Biochemist: What surface does the binder cover on this glutaredoxin family protein from Eubacteriales? Here are the sequences.

Target: MKDITVYTSTTCSFCHMVKDYLDSKGLKYTEKNIAEDKEARMEMMKMGFTGVPVVIIGDEKILGYDKAKIDAALED

Starting binder: SSEEEEIIDEVFERVYNKYFEAQEKLAEKLKDVLKKDNDEKAIKEINKELHELNKKRLDELEKEVKEKLQ

This is the structural model for those sequences.
Amino acid sequence: MKDITVYTSTTCSFCHMVKDYLDSKGLKYTEKNIAEDKEARMEMMKMGFTGVPVVIIGDEKILGYDKAKIDAALED
Amino acid sequence: SSEEEEIIDEVFERVYNKYFEAQEKLAEKLKDVLKKDNDEKAIKEINKELHELNKKRLDELEKEVKEKLQ
């Protein structure tokens, strides 16, 4: 199983959609909330992202609720 | 540096909040597409708009941080 990390914020509709999708597939993930964790925020920005959610699956970094990219990264 | 990190945090919060409603509108638009017909072309366009929003925020953040550090 690939490791999954999701960068989120407290108020974020796209974040809820991503988490619901991952939950529906029975997948486990590490959640990093950038509203509560400045280090996570800086990590996200260093990767070139200024908004949430960002889904990290292996080497793939996926912005937003992009089901097609998420599915592809899980199968790769 | 600590001062540079505080400037980056301040600018990030301002820029993030400035574009928050625009991003939420994209999320609502996506929810509607998913409920209606899962139109893959519409989904791709919404994701493209989200990536453009991310780039716009990043460019603005970088410009403002650079100006404040001068």
């Amino acid at each position: 199983m690939k490791d999954i990390t999701v960068y989120t914020s407290t108020t974020c509709s796209f974040c809820h959609m991503v988490k619901d999708y991952l939950d529906s597939k029975g997948l486990k993930y590490t959640e990093k909330n950038i509203a509560e964790d400045k280090e996570a925020r800086m990590e996200m920005m260093k990767m070139g992202f200024t908004g949430v959610p960002v889904v990290i699956i292996g080497d793939e970094k996926i912005l937003g609720y992009d089901k097609a990219k998420i599915d592809a990264a899980l199968e790769d | 540096s600590s001062e540079e990190e505080e400037i980056i945090d301040e600018v990030f919060e301002r820029v993030y909040n400035k574009y928050f409603e625009a991003q939420e509108k994209l999320a609502e638009k996506l929810k509607d597409v998913l409920k209606k017909d899962n139109d893959e072309k519409a989904i791709k366009e919404i994701n493209k708009e989200l990536h453009e929003l991310n780039k716009k925020r990043l460019d603005e953040l970088e410009k403002e941080v650079k100006e404040k550090l001068q």

Structural biologist: Its two helices lie across target loops carrying Thr11, Thr50, Val52 and Tyr65. On one side is a helix bearing Phe14 and Met17, and on the other a helix with Lys38, Arg41 and several methionines. The structures and outcomes here all come from computation, not from an assay.

Biochemist: What happens with Ala27 to Trp, in the binder's first helix?

Structural biologist: The variant ranks lower than the starting design. Alanine rests against the target's Phe14. Tryptophan also reaches Met17 and hydrogen-bonds to the Ser13 backbone, but the binder's Gln23 and Leu26 lose their packing against Phe14, and Glu24 loses its bond to that backbone. The large ring probably crowds its neighbours.

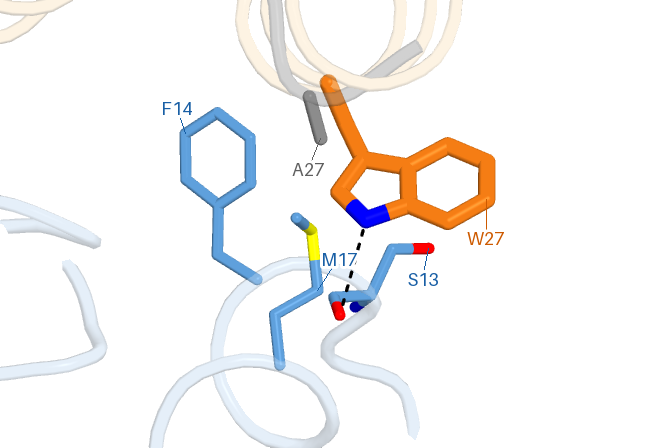
Ala27 to Trp beside target Ser13, Phe14 and Met17, with the old side chain gray, the new one orange and target residues blue. Only one of the repeated predictions is pictured each time, with dashes for its possible hydrogen bonds; a bond that most other predictions lack is treated as absent in the text.

Biochemist: And Phe20 to Tyr, in the same helix?

Structural biologist: The ranking hardly moves. Both rings touch the target's Thr11, and tyrosine adds a hydrogen bond to its backbone, to no apparent benefit.

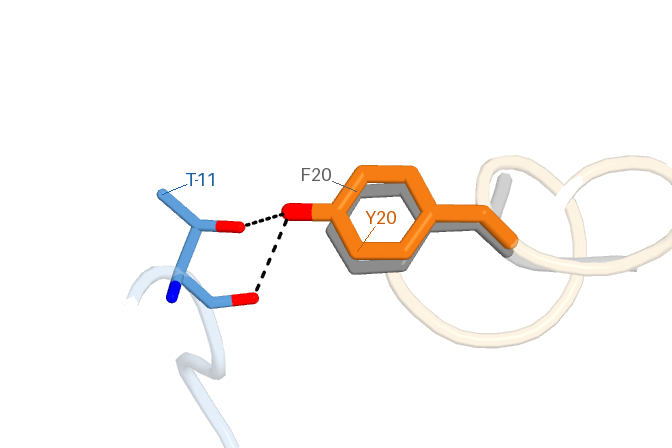
Phe20 to Tyr beside target Thr11.

Biochemist: What about Lys31 to Ile, further along?

Structural biologist: Predicted affinity stays about level. Isoleucine meets the target's Met17 as lysine does, so the positive charge seems dispensable.

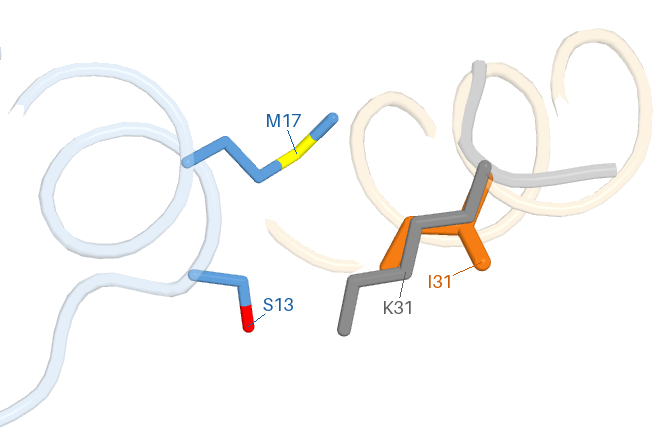
Lys31 to Ile with target Ser13 and Met17.

Biochemist: In the second helix, what does His51 to Asp do?

Structural biologist: It is predicted to impair binding. Histidine lies against the target's Leu63, whereas the short, charged aspartate finds no steady partner. The binder's Leu50 also loses Leu63, Asn47 loses Asp66, and Asn54 loses its bond to the Gly48 backbone. A carboxylate probably makes a poor cover for this leucine.

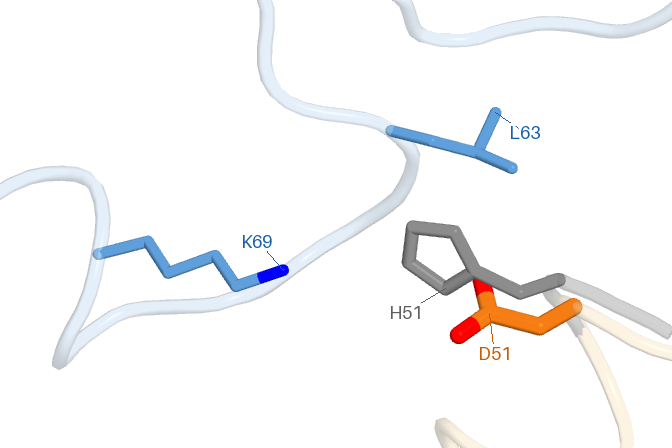
His51 to Asp with target Leu63 and Lys69.

Biochemist: Back in the first helix, how does Phe20 to Ser fare?

Structural biologist: It ranks about the same. Serine gives up the contact with the target's Thr11, while the binder's Leu34 picks up Met17 and Ile43 picks up Tyr65. Either the ring contributes little or those contacts compensate.

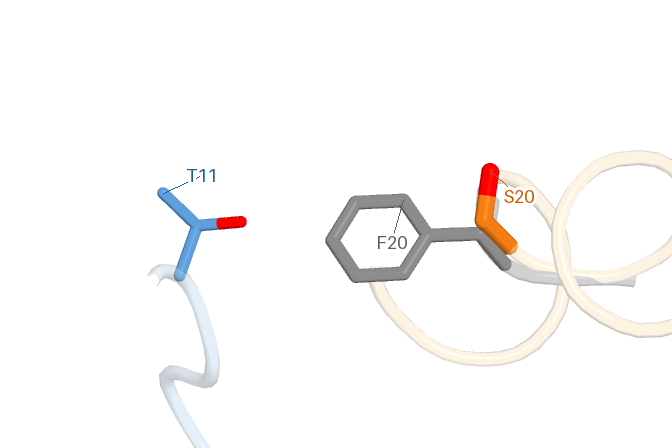
Phe20 to Ser near target Thr11.

Biochemist: And Asp9 to His, early in that helix?

Structural biologist: Predicted affinity rises, and this variant becomes the current lead. Aspartate forms salt bridges with the target's Lys38 and Arg41. Histidine gives those up, but nestles against Lys38, Arg41 and Met42 and hydrogen-bonds to Arg41. Lysine and arginine have long hydrocarbon stems, and covering these and the methionine may be worth more than pairing charges.

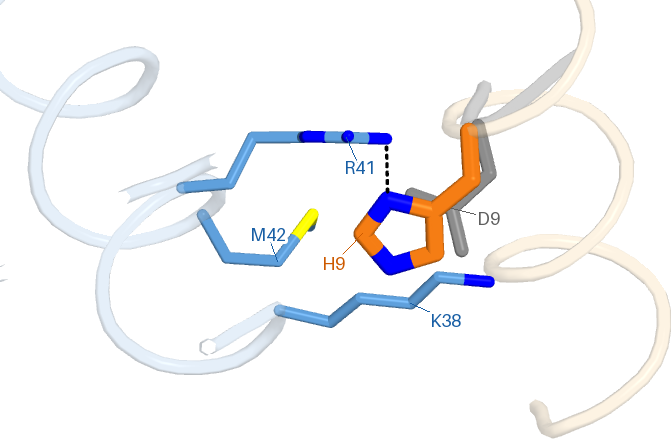
Asp9 to His with target Lys38, Arg41 and Met42.

Biochemist: With His9 in place, what does Ala27 to Thr do?

Structural biologist: It ranks lower than the current lead. Threonine keeps the target's Phe14 and adds Ser13, but the binder's Phe20 leaves Thr11 and Glu24 again loses its bond to the Ser13 backbone. As with tryptophan, there seems to be little room for more than a methyl group.

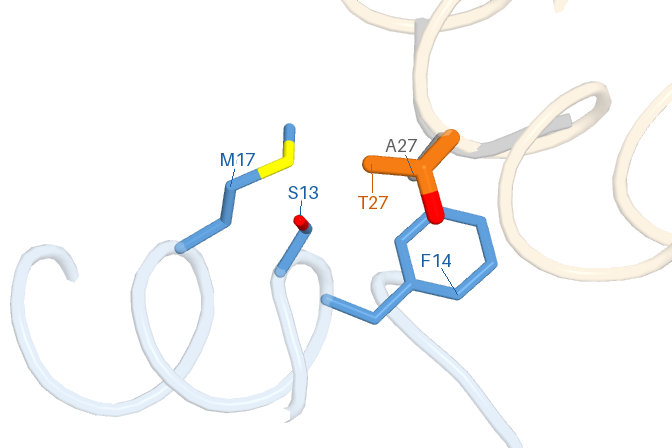
Ala27 to Thr with target Ser13, Phe14 and Met17.

Biochemist: What about Arg57 to Trp, in the second helix?

Structural biologist: Predicted affinity falls sharply. Arginine lies along the target's Thr50 and hydrogen-bonds to both its backbone and its side chain. Tryptophan touches Thr50 and Gly51 but makes neither bond. The binder's Tyr16 trades Val52 for a bond to Ser9, and Asn54 gains one to the Gly51 backbone. These evidently fail to compensate, suggesting that arginine's polar hold on the loop matters greatly.

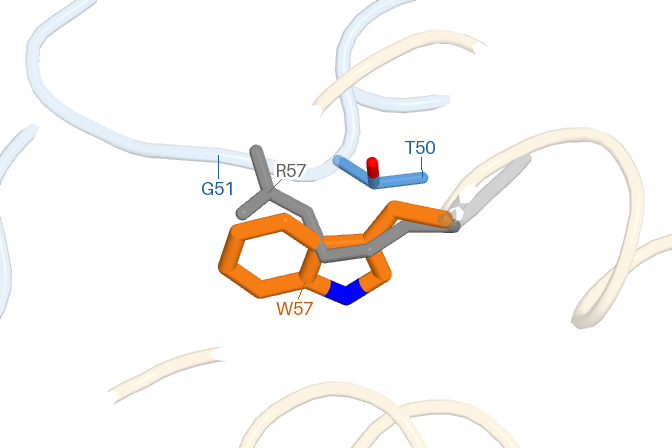
Arg57 to Trp with target Thr50 and Gly51.

Biochemist: And Lys31 to Tyr?

Structural biologist: There is no real change in rank. Tyrosine keeps the target's Met17. Elsewhere, contacts appear with Ser13, Phe14 and the Tyr65 backbone, while the binder's Tyr16 loses Val52. Position 31 looks tolerant of quite different shapes.

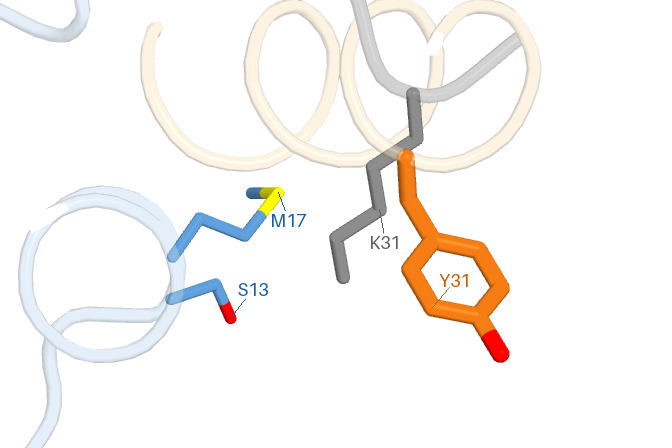
Lys31 to Tyr with target Ser13 and Met17.

Biochemist: How does Asn47 to His, in the second helix, compare?

Structural biologist: This substitution is predicted to improve binding, and it joins His9 in the current lead. Both side chains sit against the target's Asp66, so the contacts alone don't explain the gain. Imidazole might complement the carboxylate better, particularly if protonated, but that is conjecture.

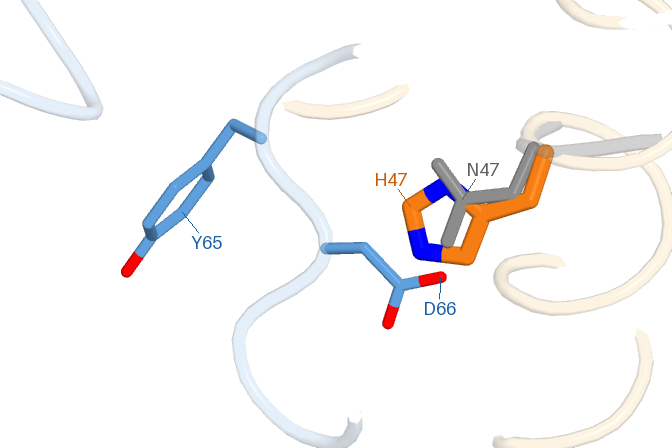
Asn47 to His with target Tyr65 and Asp66.

Biochemist: What does Leu30 to Ala do in the first helix?

Structural biologist: The variant ranks lower. Leucine spans the target's Phe14, Met17 and Tyr65, while alanine reaches only Phe14. The binder's His47 gains a bond to the Tyr65 backbone, but leaving this hydrophobic patch underfilled probably costs more.

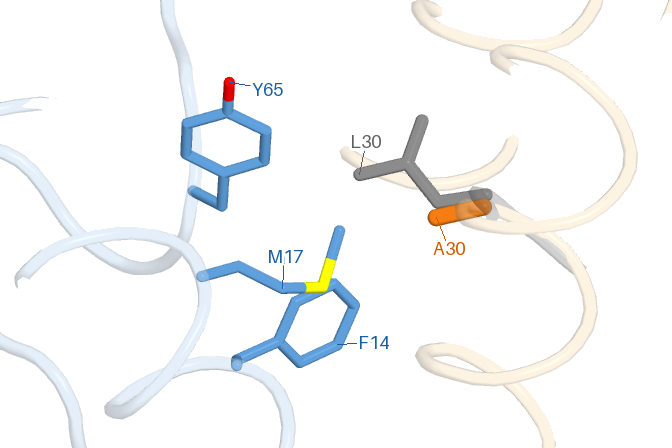
Leu30 to Ala with target Phe14, Met17 and Tyr65.

Biochemist: And Phe20 to His?

Structural biologist: Predicted binding is essentially unchanged. Histidine takes over the contact with the target's Thr11. Taken with tyrosine and serine, this suggests that position 20 asks for little.

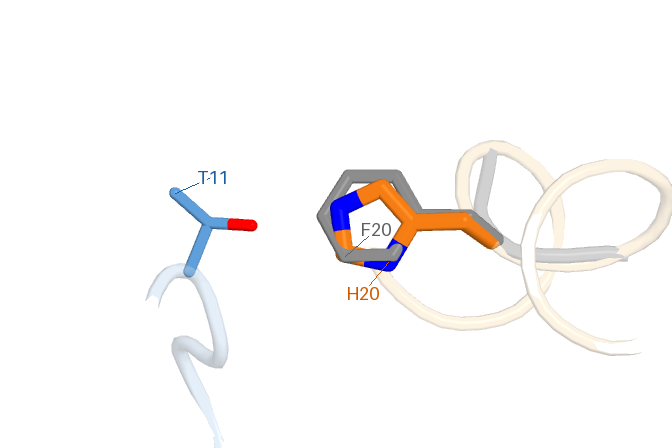
Phe20 to His beside target Thr11.

Biochemist: What about Glu13 to Asp, a turn beyond His9?

Structural biologist: It ranks level with the current lead, where the binder's Glu13 leans on the target's Arg41 and forms a salt bridge with it. Aspartate loses the packing but keeps the bridge, and the His9 backbone gains a bond to Arg41. Either acid seems adequate.

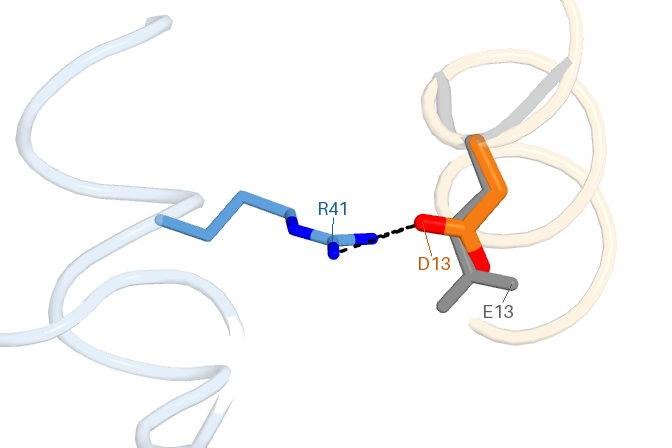
Glu13 to Asp beside target Arg41.

Biochemist: How does His9 to Tyr fare?

Structural biologist: Predicted affinity falls. Tyrosine still touches the target's Lys38 and Arg41, but loses Met42 and the hydrogen bond to Arg41, and the binder's Glu13 no longer leans on that arginine. So histidine's advantage probably lies in its compact size and polar nitrogens, rather than in simply being a ring.

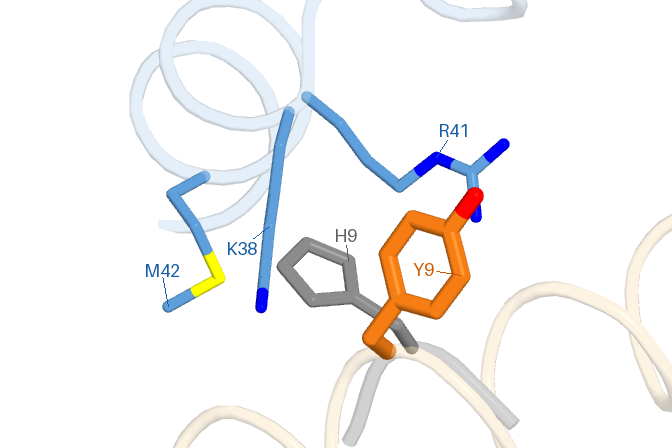
His9 to Tyr with target Lys38, Arg41 and Met42.

Biochemist: And Tyr16 to Phe, also in the first helix?

Structural biologist: The ranking holds steady. Either ring rests on the target's Val52, so the hydroxyl appears unnecessary.

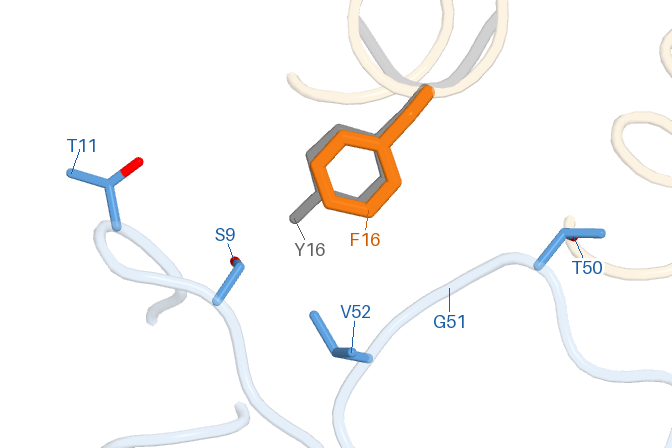
Tyr16 to Phe with target Ser9, Thr11, Thr50, Gly51 and Val52.

Biochemist: What does Gln23 to His do, midway along that helix?

Structural biologist: It is predicted to impair binding. Glutamine lies against the target's Phe14 and hydrogen-bonds to the Val52 backbone, whereas histidine only grazes Phe14. Contacts appear with Gly51, Ser13 and Thr50, but the binder's Leu30 loses Phe14, Leu34 loses Tyr65 and His47 loses Asp66. The ring probably cannot mimic the reach of the flexible amide.

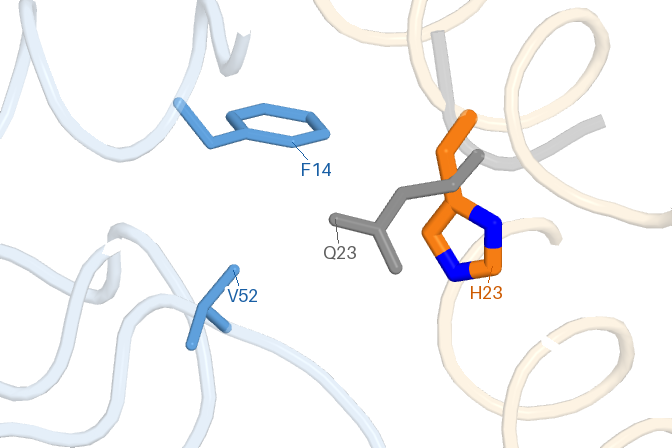
Gln23 to His with target Phe14 and Val52.

Biochemist: Which design comes out best overall?

Structural biologist: The one carrying Asp9 to His and Asn47 to His. It ranks far higher than the start, and its interface is predicted with confidence.

Final binder: SSEEEEIIHEVFERVYNKYFEAQEKLAEKLKDVLKKDNDEKAIKEIHKELHELNKKRLDELEKEVKEKLQ

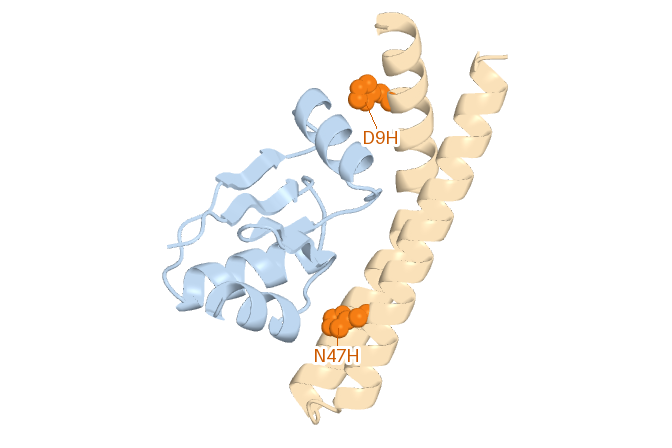
The final complex, with the target pale blue, the binder pale orange and the substituted side chains His9 and His47 as orange spheres.

Biochemist: So what does this target want from a binder?

Structural biologist: The predictions favor Arg57 and Gln23 for hydrogen bonds to the target's Thr50 and Val52, a small Ala27 against Phe14, and a hydrophobic Leu30 filling the patch of Phe14, Met17 and Tyr65. They favor histidine at binder position 9 by Arg41 and Met42, at 47 by Asp66, and at 51 over Leu63. The binder's Ile8 and Phe12 cover the target's methionine-rich helix, and Asn54 bonds to the Thr50 loop, though no variant tests them.

Binder positions 20 and 31 look permissive, 13 accepts either acid, and 16 takes tyrosine or phenylalanine. The predictions argue against enlarging Ala27, shrinking Leu30, or placing tyrosine at 9, histidine at 23 or aspartate at 51, and most strongly against trading Arg57 for tryptophan.